# Edits to a helical minibinder against a PqqD family protein

The target was a PqqD family protein of the HPr-rel-A system from Nitrosomonadaceae: MSTHSFWQSNNFQTLLIEDWGDEYTVFQPDSGKTHYLNQMSMHILSFLNQHSASVFDISSHLGEQFEQNSDKEFQQNIQKILYHLDALGLIKKVK

The starting design was an 82-residue minibinder: NDDPNYEPDLADIRAIMRRRSSEIETFADAREYFARLARLMRRGYMSDPAAIERRTAEEVDKHEDFIRELYEEAERRRRAAQ

Co-folded model of the target and the binder:
């Protein structure tokens, strides 16, 4: 039953962001690494700065912002984005 | 905290400039894109705007061969698409 992880941005306030209009460059001084994020990934990262949130919370929020149904397929796409952001060190699980 | 010895991560710049290659029409475009990324990265380690601009200009000049390689790659892609 406790299969849901809660996520939070990792040191979001230190990130330096270049907006290309369609995508973002995110420079992470702590690691010295630069990441290239699409609109949805960047929105998730920003949302997790303000909230400790599960995939369901994120899905509900993005459904409102992007006028999308928060169905299972959408949640699975968000989960893939969360794993990617975690692998980059931009978010962390907080349980 | 300023780090006068900081150098940009060229591997990351290469990856990003390759993603934006369709917007790089001239060598001047390539220099400008490199400068934007080098400046962004240097802001992580330096706070004085004038120093940031001087060091960014130095990085652009220092890495001219790297920038030219990426410009020529973008030009080849443009020719192949025509």
């Amino acid at each position: 039953m406790s299969t849901h992880s809660f996520w939070q941005s990792n040191n979001f306030q230190t990130l330096l962001i270049e907006d290309w209009g369609d995508e973002y460059t995110v420079f992470q001084p702590d690691s010295g690494k630069t990441h290239y994020l699409n609109q949805m990934s960047m929105h998730i990262l920003s949302f997790l700065n303000q909230h400790s949130a599960s995939v369901f919370d994120i899905s509900s929020h993005l459904g409102e912002q992007f006028e999308q149904n928060s169905d299972k397929e959408f949640q699975q796409n968000i989960q893939k984005i969360l794993y990617h952001l975690d692998a980059l060190g931009l978010i962390k699980k907080v349980k | 905290n300023d780090d006068p010895n900081y150098e940009p991560d060229l591997a990351d710049i290469r990856a990003i400039m390759r993603r934006r290659s369709s917007e790089i029409e001239t060598f001047a475009d390539a220099r400008e894109y490199f400068a934007r990324l080098a400046r962004l990265m240097r802001r992580g380690y330096m706070s004085d705007p004038a120093a940031i601009e001087r060091r960014t200009a130095e990085e652009v000049d220092k890495h001219e061969d790297f920038i030219r390689e990426l410009y020529e790659e973008a030009e080849r892609r443009r020719r192949a698409a025509q």

Let's begin with the site, a set of target strands and neighbouring loops. The target's Leu16, Thr25, Phe27 and Thr34 offered a packing surface, along with the rings of Trp20 and Tyr36, while its Glu18, Asp22 and Glu23 supplied negative charge. The binder met this site with two helices.

Every structure and outcome here was computed, and none was checked by experiment. Each round made one edit to the parent sequence, meaning the best design up to that point.

## Round 1: Leu40Trp

Predicted binding under Leu40Trp was impaired. On the binder's second helix, Leu40 had nestled against the target's Leu16, Glu18, Thr25 and Phe27. The tryptophan variant could not be placed reliably, so a poor fit for the broad ring was only an inference. Leucine stayed.

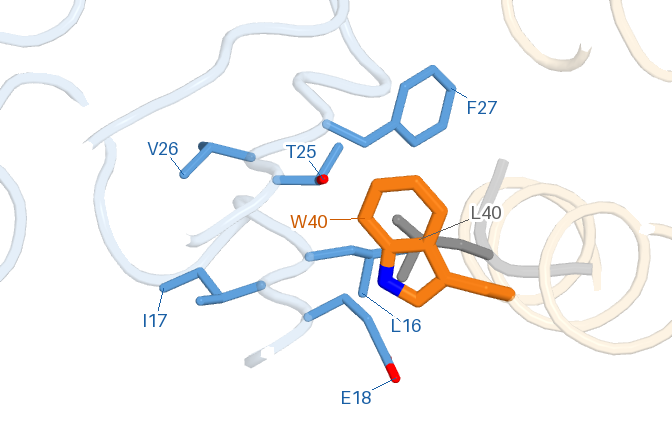
Leu40Trp, with the old side chain gray, the new one orange, and target residues including Leu16, Thr25 and Phe27 blue. Throughout, dashed lines are the polar contacts of just the one model drawn; the discussion ignores those that don't recur across predictions.

## Round 2: Tyr45Arg

Tyr45Arg, compared with the parent sequence, was predicted to reduce affinity. This second-helix tyrosine had rested on the target's Phe27 and Pro29 and hydrogen-bonded to the proline's backbone. Arginine left the docking uncertain, perhaps because a flexible, charged chain replaced an aromatic face, and it was dropped.

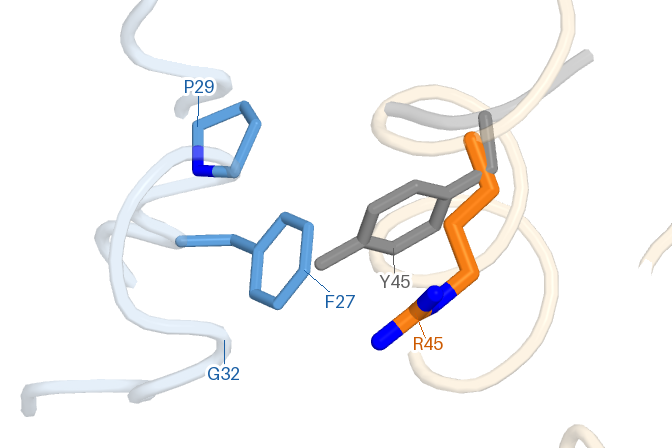
Tyr45Arg beside the target's Phe27, Pro29 and Gly32.

## Round 3: Leu40Ile

If Leu40Ile were made, the prediction said, binding would probably be compromised. Isoleucine matches leucine in size but branches next to the backbone, which may have spoiled the fit against the target's strands. No trustworthy complex emerged to confirm that, and the parent sequence stood.

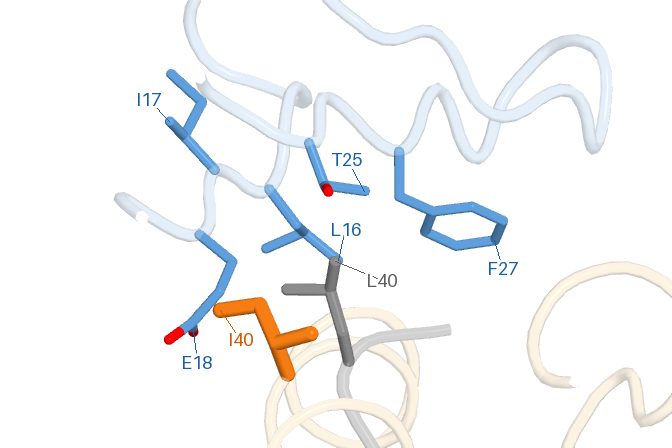
Leu40Ile among the target's Leu16, Glu18, Thr25 and Phe27.

## Round 4: Leu40Phe

Modelled binding under Leu40Phe was severely impaired. Leucine's packing around the target's Thr25 and Phe27 gave way to an unresolved arrangement. Since phenylalanine is also hydrophobic, the likely lesson was that shape mattered here as well as greasiness. The edit was discarded.

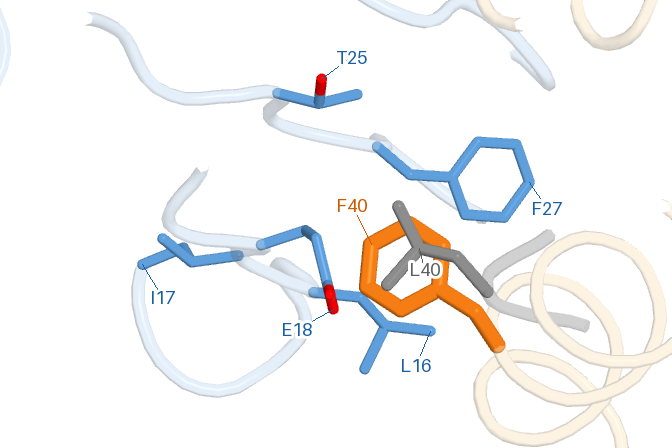
Leu40Phe with the target's Leu16, Thr25 and Phe27.

## Round 5: Asp12Tyr

Asp12Tyr was predicted to reduce affinity sharply relative to the parent sequence. On the binder's first helix, Asp12 had lain against the target's Thr34 and hydrogen-bonded to its backbone. Tyrosine may have been too large for so close an approach, though the model was too uncertain to tell. Aspartate remained.

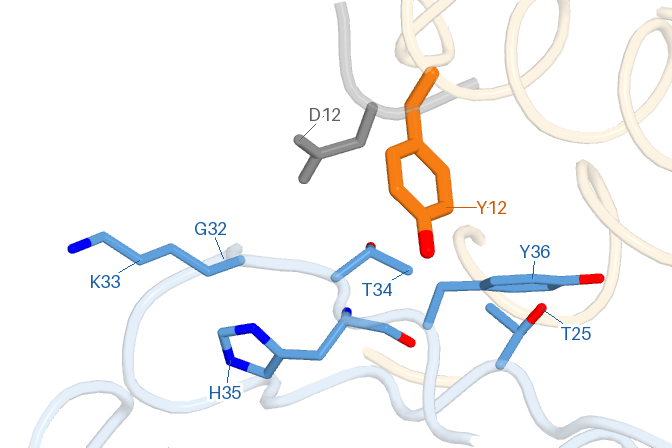
Asp12Tyr near the target's Gly32, Lys33, Thr34 and Tyr36.

## Round 6: Tyr33Thr

With Tyr33Thr, the calculation suggested, binding would probably be improved. Tyrosine on the second helix had leaned on the target's Trp20, whereas threonine only grazed it. Less contact did not explain the gain, although a smaller neighbour might have accommodated the tryptophan more easily. Thr33 entered the parent sequence.

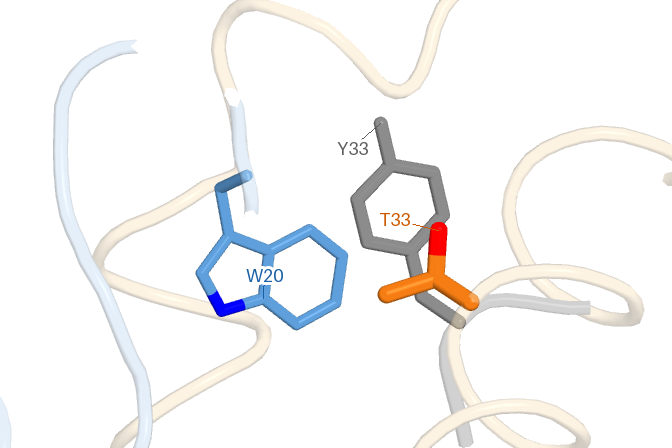
Tyr33Thr next to the target's Trp20.

## Round 7: Leu37Phe

Computed binding under Leu37Phe was weakened. Leucine on the second helix had touched the target's Trp20; phenylalanine met the target's Thr34 instead, while the binder's Ile16 picked up a contact with the tryptophan. This rearranged packing was apparently a poor trade, and leucine was retained.

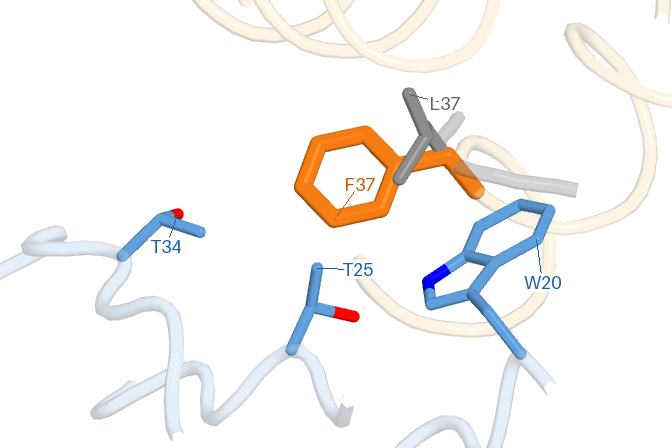
Leu37Phe with the target's Trp20, Thr25 and Thr34.

## Round 8: Tyr45Phe

Tyr45Phe, compared with the parent sequence, was predicted to roughly preserve affinity. Removing the hydroxyl cost the hydrogen bond to the backbone of the target's Pro29, but the ring still lay against that proline and Phe27. The ring therefore seemed to matter more than the bond. With no clear gain, tyrosine stayed.

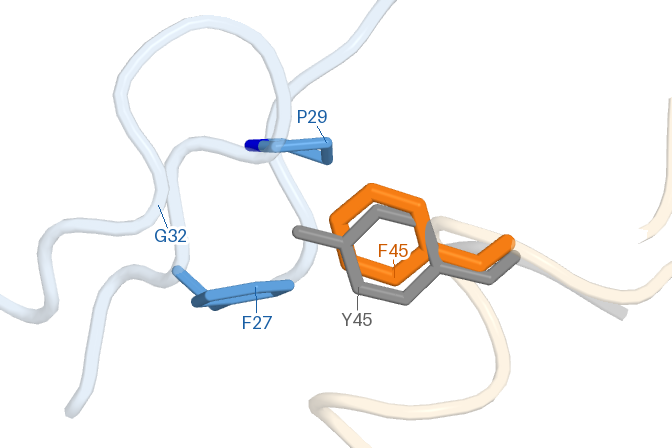
Tyr45Phe beside the target's Phe27, Pro29 and Gly32.

## Round 9: Arg20Val

Were Arg20Val made, binding would be expected to suffer. From the first helix, arginine had contacted the target's Trp20 and formed salt bridges with its Asp22 and Glu23. Valine touched the target's Trp20 and Tyr36 but offered the acidic loop no charge, a plausible reason for the loss. It was set aside.

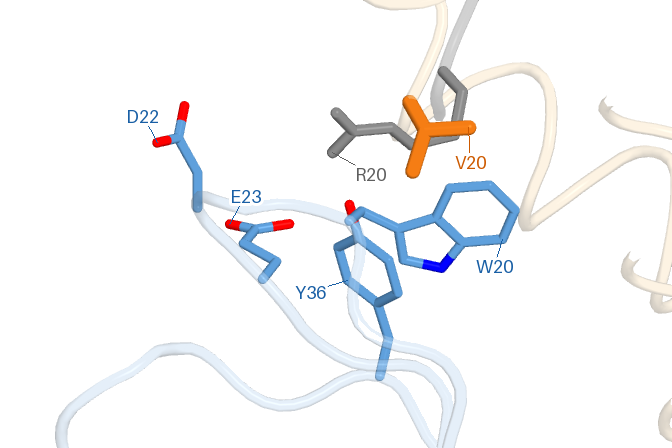
Arg20Val facing the target's Trp20, Asp22, Glu23 and Tyr36.

## Round 10: Ile16Leu

Predicted binding under Ile16Leu was essentially preserved. This first-helix isoleucine had reached the target's Thr25, Thr34 and Tyr36, and leucine kept only Thr25. The thinner contacts did not account for the even result, but the position seemed to tolerate a similar hydrophobic residue. The parent sequence kept isoleucine.

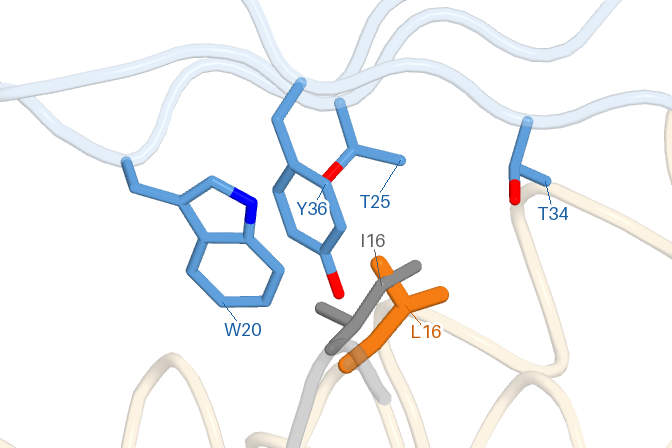
Ile16Leu among the target's Trp20, Thr25, Thr34 and Tyr36.

## Round 11: Arg20Asp

Arg20Asp was predicted to leave affinity far below that of the parent sequence. It put a negative charge where arginine had paired with the target's Asp22 and Glu23. Lost attraction, perhaps with added repulsion, was a reasonable reading, though no dependable structure showed it. The edit went no further.

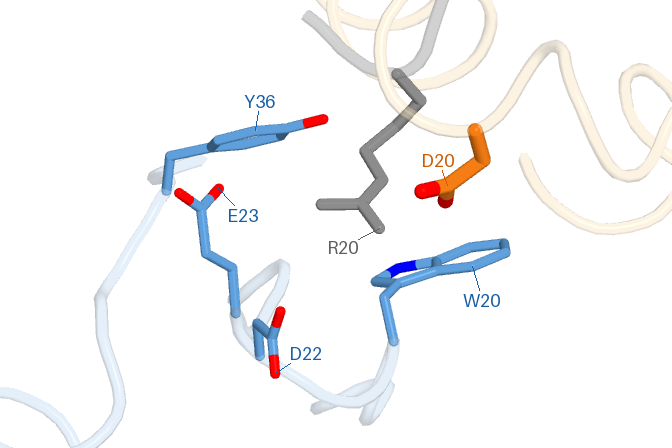
Arg20Asp near the target's Trp20, Asp22 and Glu23.

## Round 12: Asp12His

With Asp12His, the modelling indicated, binding would probably be compromised. In this parent sequence, aspartate merely brushed the target's Gly32 and Thr34. Histidine packed against both and against the target's Phe27, hydrogen-bonding to Thr34 and the Gly32 backbone, and the binder's Ile16 gained contact with the target's Trp20.

But notice the price: the binder's Tyr45 lost its packing on the target's Phe27 and its bond to the Pro29 backbone. That disturbance may have outweighed the local gains, and aspartate was kept.

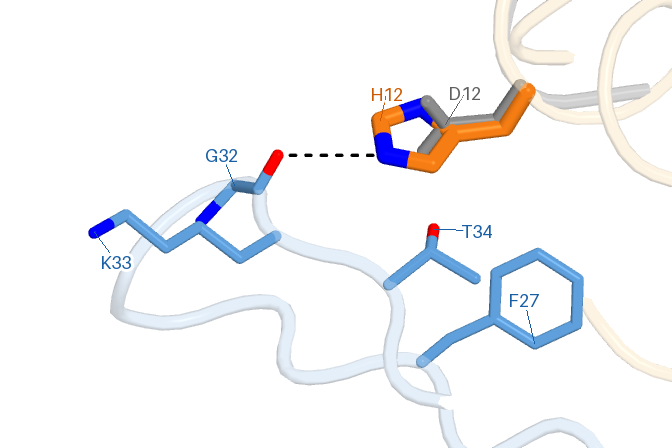
Asp12His with the target's Phe27, Gly32 and Thr34, the old binder laid onto the new pose.

## Round 13: Arg20Thr

Modelled binding under Arg20Thr was greatly impaired. Short, neutral threonine could not reproduce arginine's salt bridges to the target's acidic loop, and the variant found no convincing placement. Why it fared worse than the similarly sized valine remained unexplained. Arginine held its place.

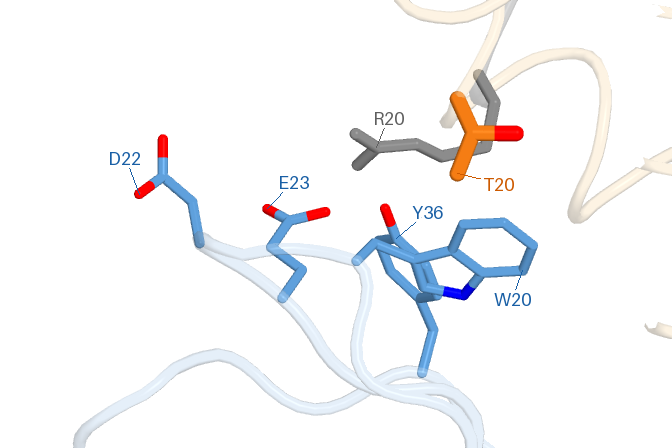
Arg20Thr beside the target's Trp20, Asp22, Glu23 and Tyr36.

## Round 14: Ala15Arg

Ala15Arg, compared with the parent sequence, was predicted to enhance affinity. Alanine on the first helix had made no consistent contact, whereas arginine hydrogen-bonded to the backbone of the target's Thr34. Elsewhere, the binder's Leu37 gained the target's Thr25, and the binder's Arg20 lost its salt bridge to the target's Glu23. Arginine's long reach and the added packing plausibly outweighed that loss. Arg15 was carried forward with Thr33.

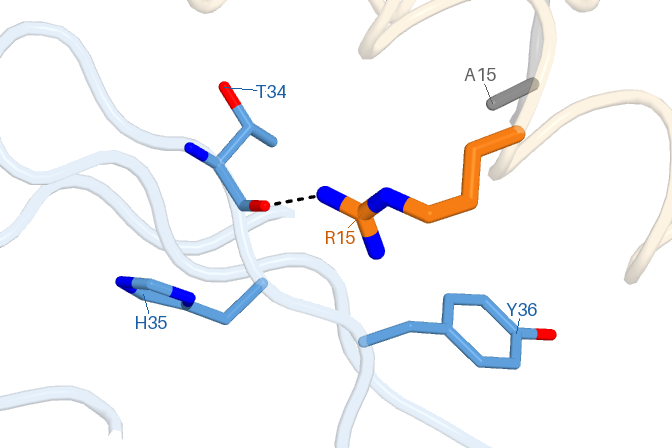
Ala15Arg alongside the target's Thr34, His35 and Tyr36.

## Round 15: Leu40Val

If Leu40Val were made, binding would be expected to fall steeply. Leucine by now spanned the target's Leu16, Ile17, Glu18, Thr25 and Phe27, and valine lost touch with Glu18 and Thr25. The shorter side chain probably left part of this surface unfilled, so the parent sequence was unchanged.

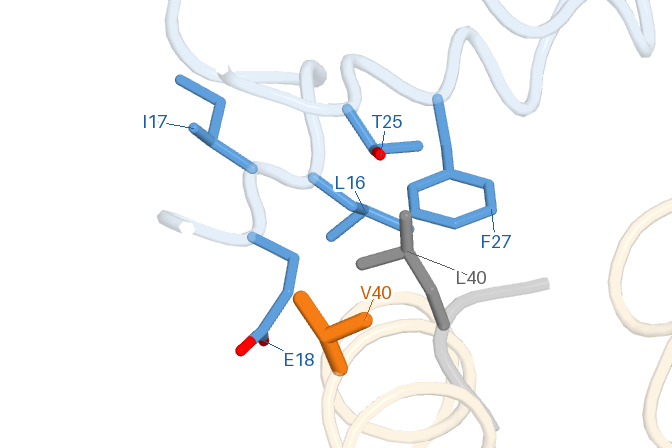
Leu40Val with the target's Leu16, Ile17, Glu18, Thr25 and Phe27.

## Round 16: Leu40Tyr

Computed binding under Leu40Tyr was badly impaired. A rigid ring with a polar tip presumably could not follow the target's strands as leucine had, although there was no reliable complex to inspect. Bulk alone did not order these results, since the larger tryptophan had cost less in an earlier parent sequence. Leucine stayed again.

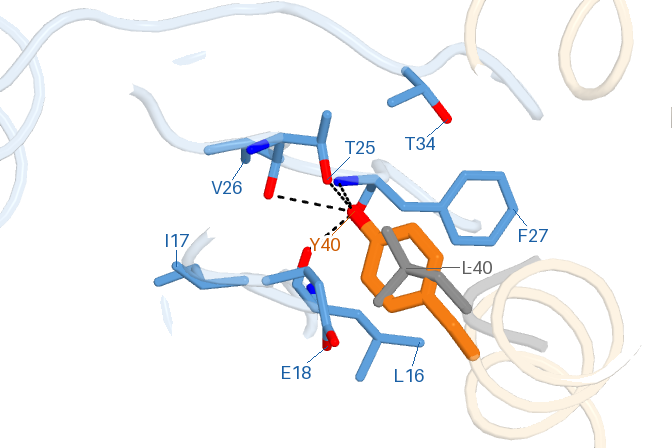
Leu40Tyr among the target's Leu16, Thr25, Phe27 and Thr34.

## Round 17: Leu37Arg

Leu37Arg was predicted to reduce affinity greatly against the parent sequence. Leucine had covered the target's Trp20 and Thr25, and arginine may have brought a hard-to-bury charge into that packing. The variant's position on the target was too doubtful to say more, and it was not adopted.

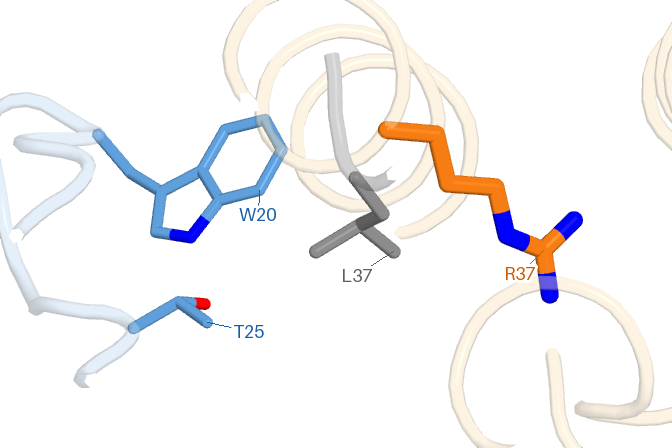
Leu37Arg near the target's Trp20 and Thr25, the variant laid onto the earlier design's pose.

## Round 18: Arg19Leu

With Arg19Leu, the prediction ran, binding would probably be improved. This first-helix arginine had formed a salt bridge with the target's Glu23 in the starting design, but by now it only rested on the target's Tyr36. Leucine kept that contact, perhaps at less cost in flexibility and in stripping water from a charge. The edit was kept.

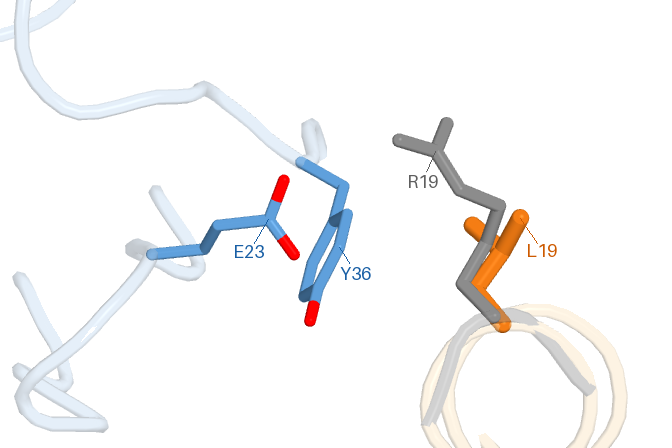
Arg19Leu beside the target's Glu23 and Tyr36.

## Tyr33Thr, Ala15Arg and Arg19Leu together

The best design carried these three edits, and its predicted binding was far better than that of the start. In its model, the binder's Thr33 had settled against the target's Trp20.

Its sequence was: NDDPNYEPDLADIRRIMRLRSSEIETFADARETFARLARLMRRGYMSDPAAIERRTAEEVDKHEDFIRELYEEAERRRRAAQ

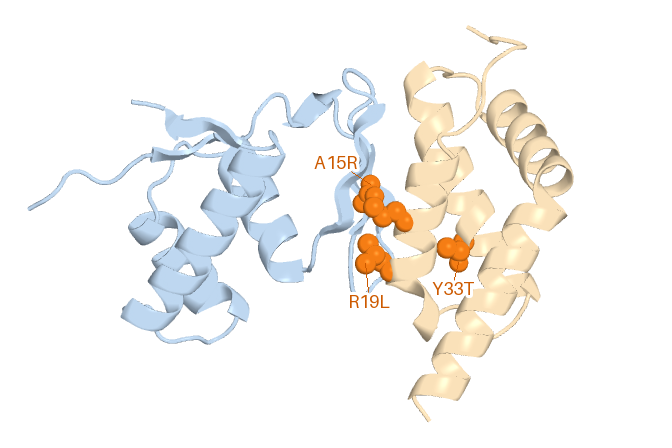
The whole final complex, with the target pale blue, the binder pale orange, and the side chains changed by Tyr33Thr, Ala15Arg and Arg19Leu as orange spheres.

So what did this target want? On the binder's second helix, the predictions favored leucine at 40 against the target's strands, and leucine at 37 against its Trp20 and Thr25. They favored an aromatic ring at 45, with or without the hydroxyl, and threonine over tyrosine at 33. The binder's Arg36 paired with the target's Glu18, and its Met41 touched the target's Phe27, but neither was varied.

On the first helix, the predictions favored arginine at 20 for the target's acidic loop, arginine at 15 to reach its backbone, and leucine at 19 against its Tyr36. Position 16 accepted isoleucine or leucine, and position 12 did best with the small aspartate. The changes to avoid, by these predictions, were rings at 12, short side chains lacking positive charge at 20, phenylalanine or arginine at 37, arginine at 45, and larger, smaller or differently branched replacements for Leu40.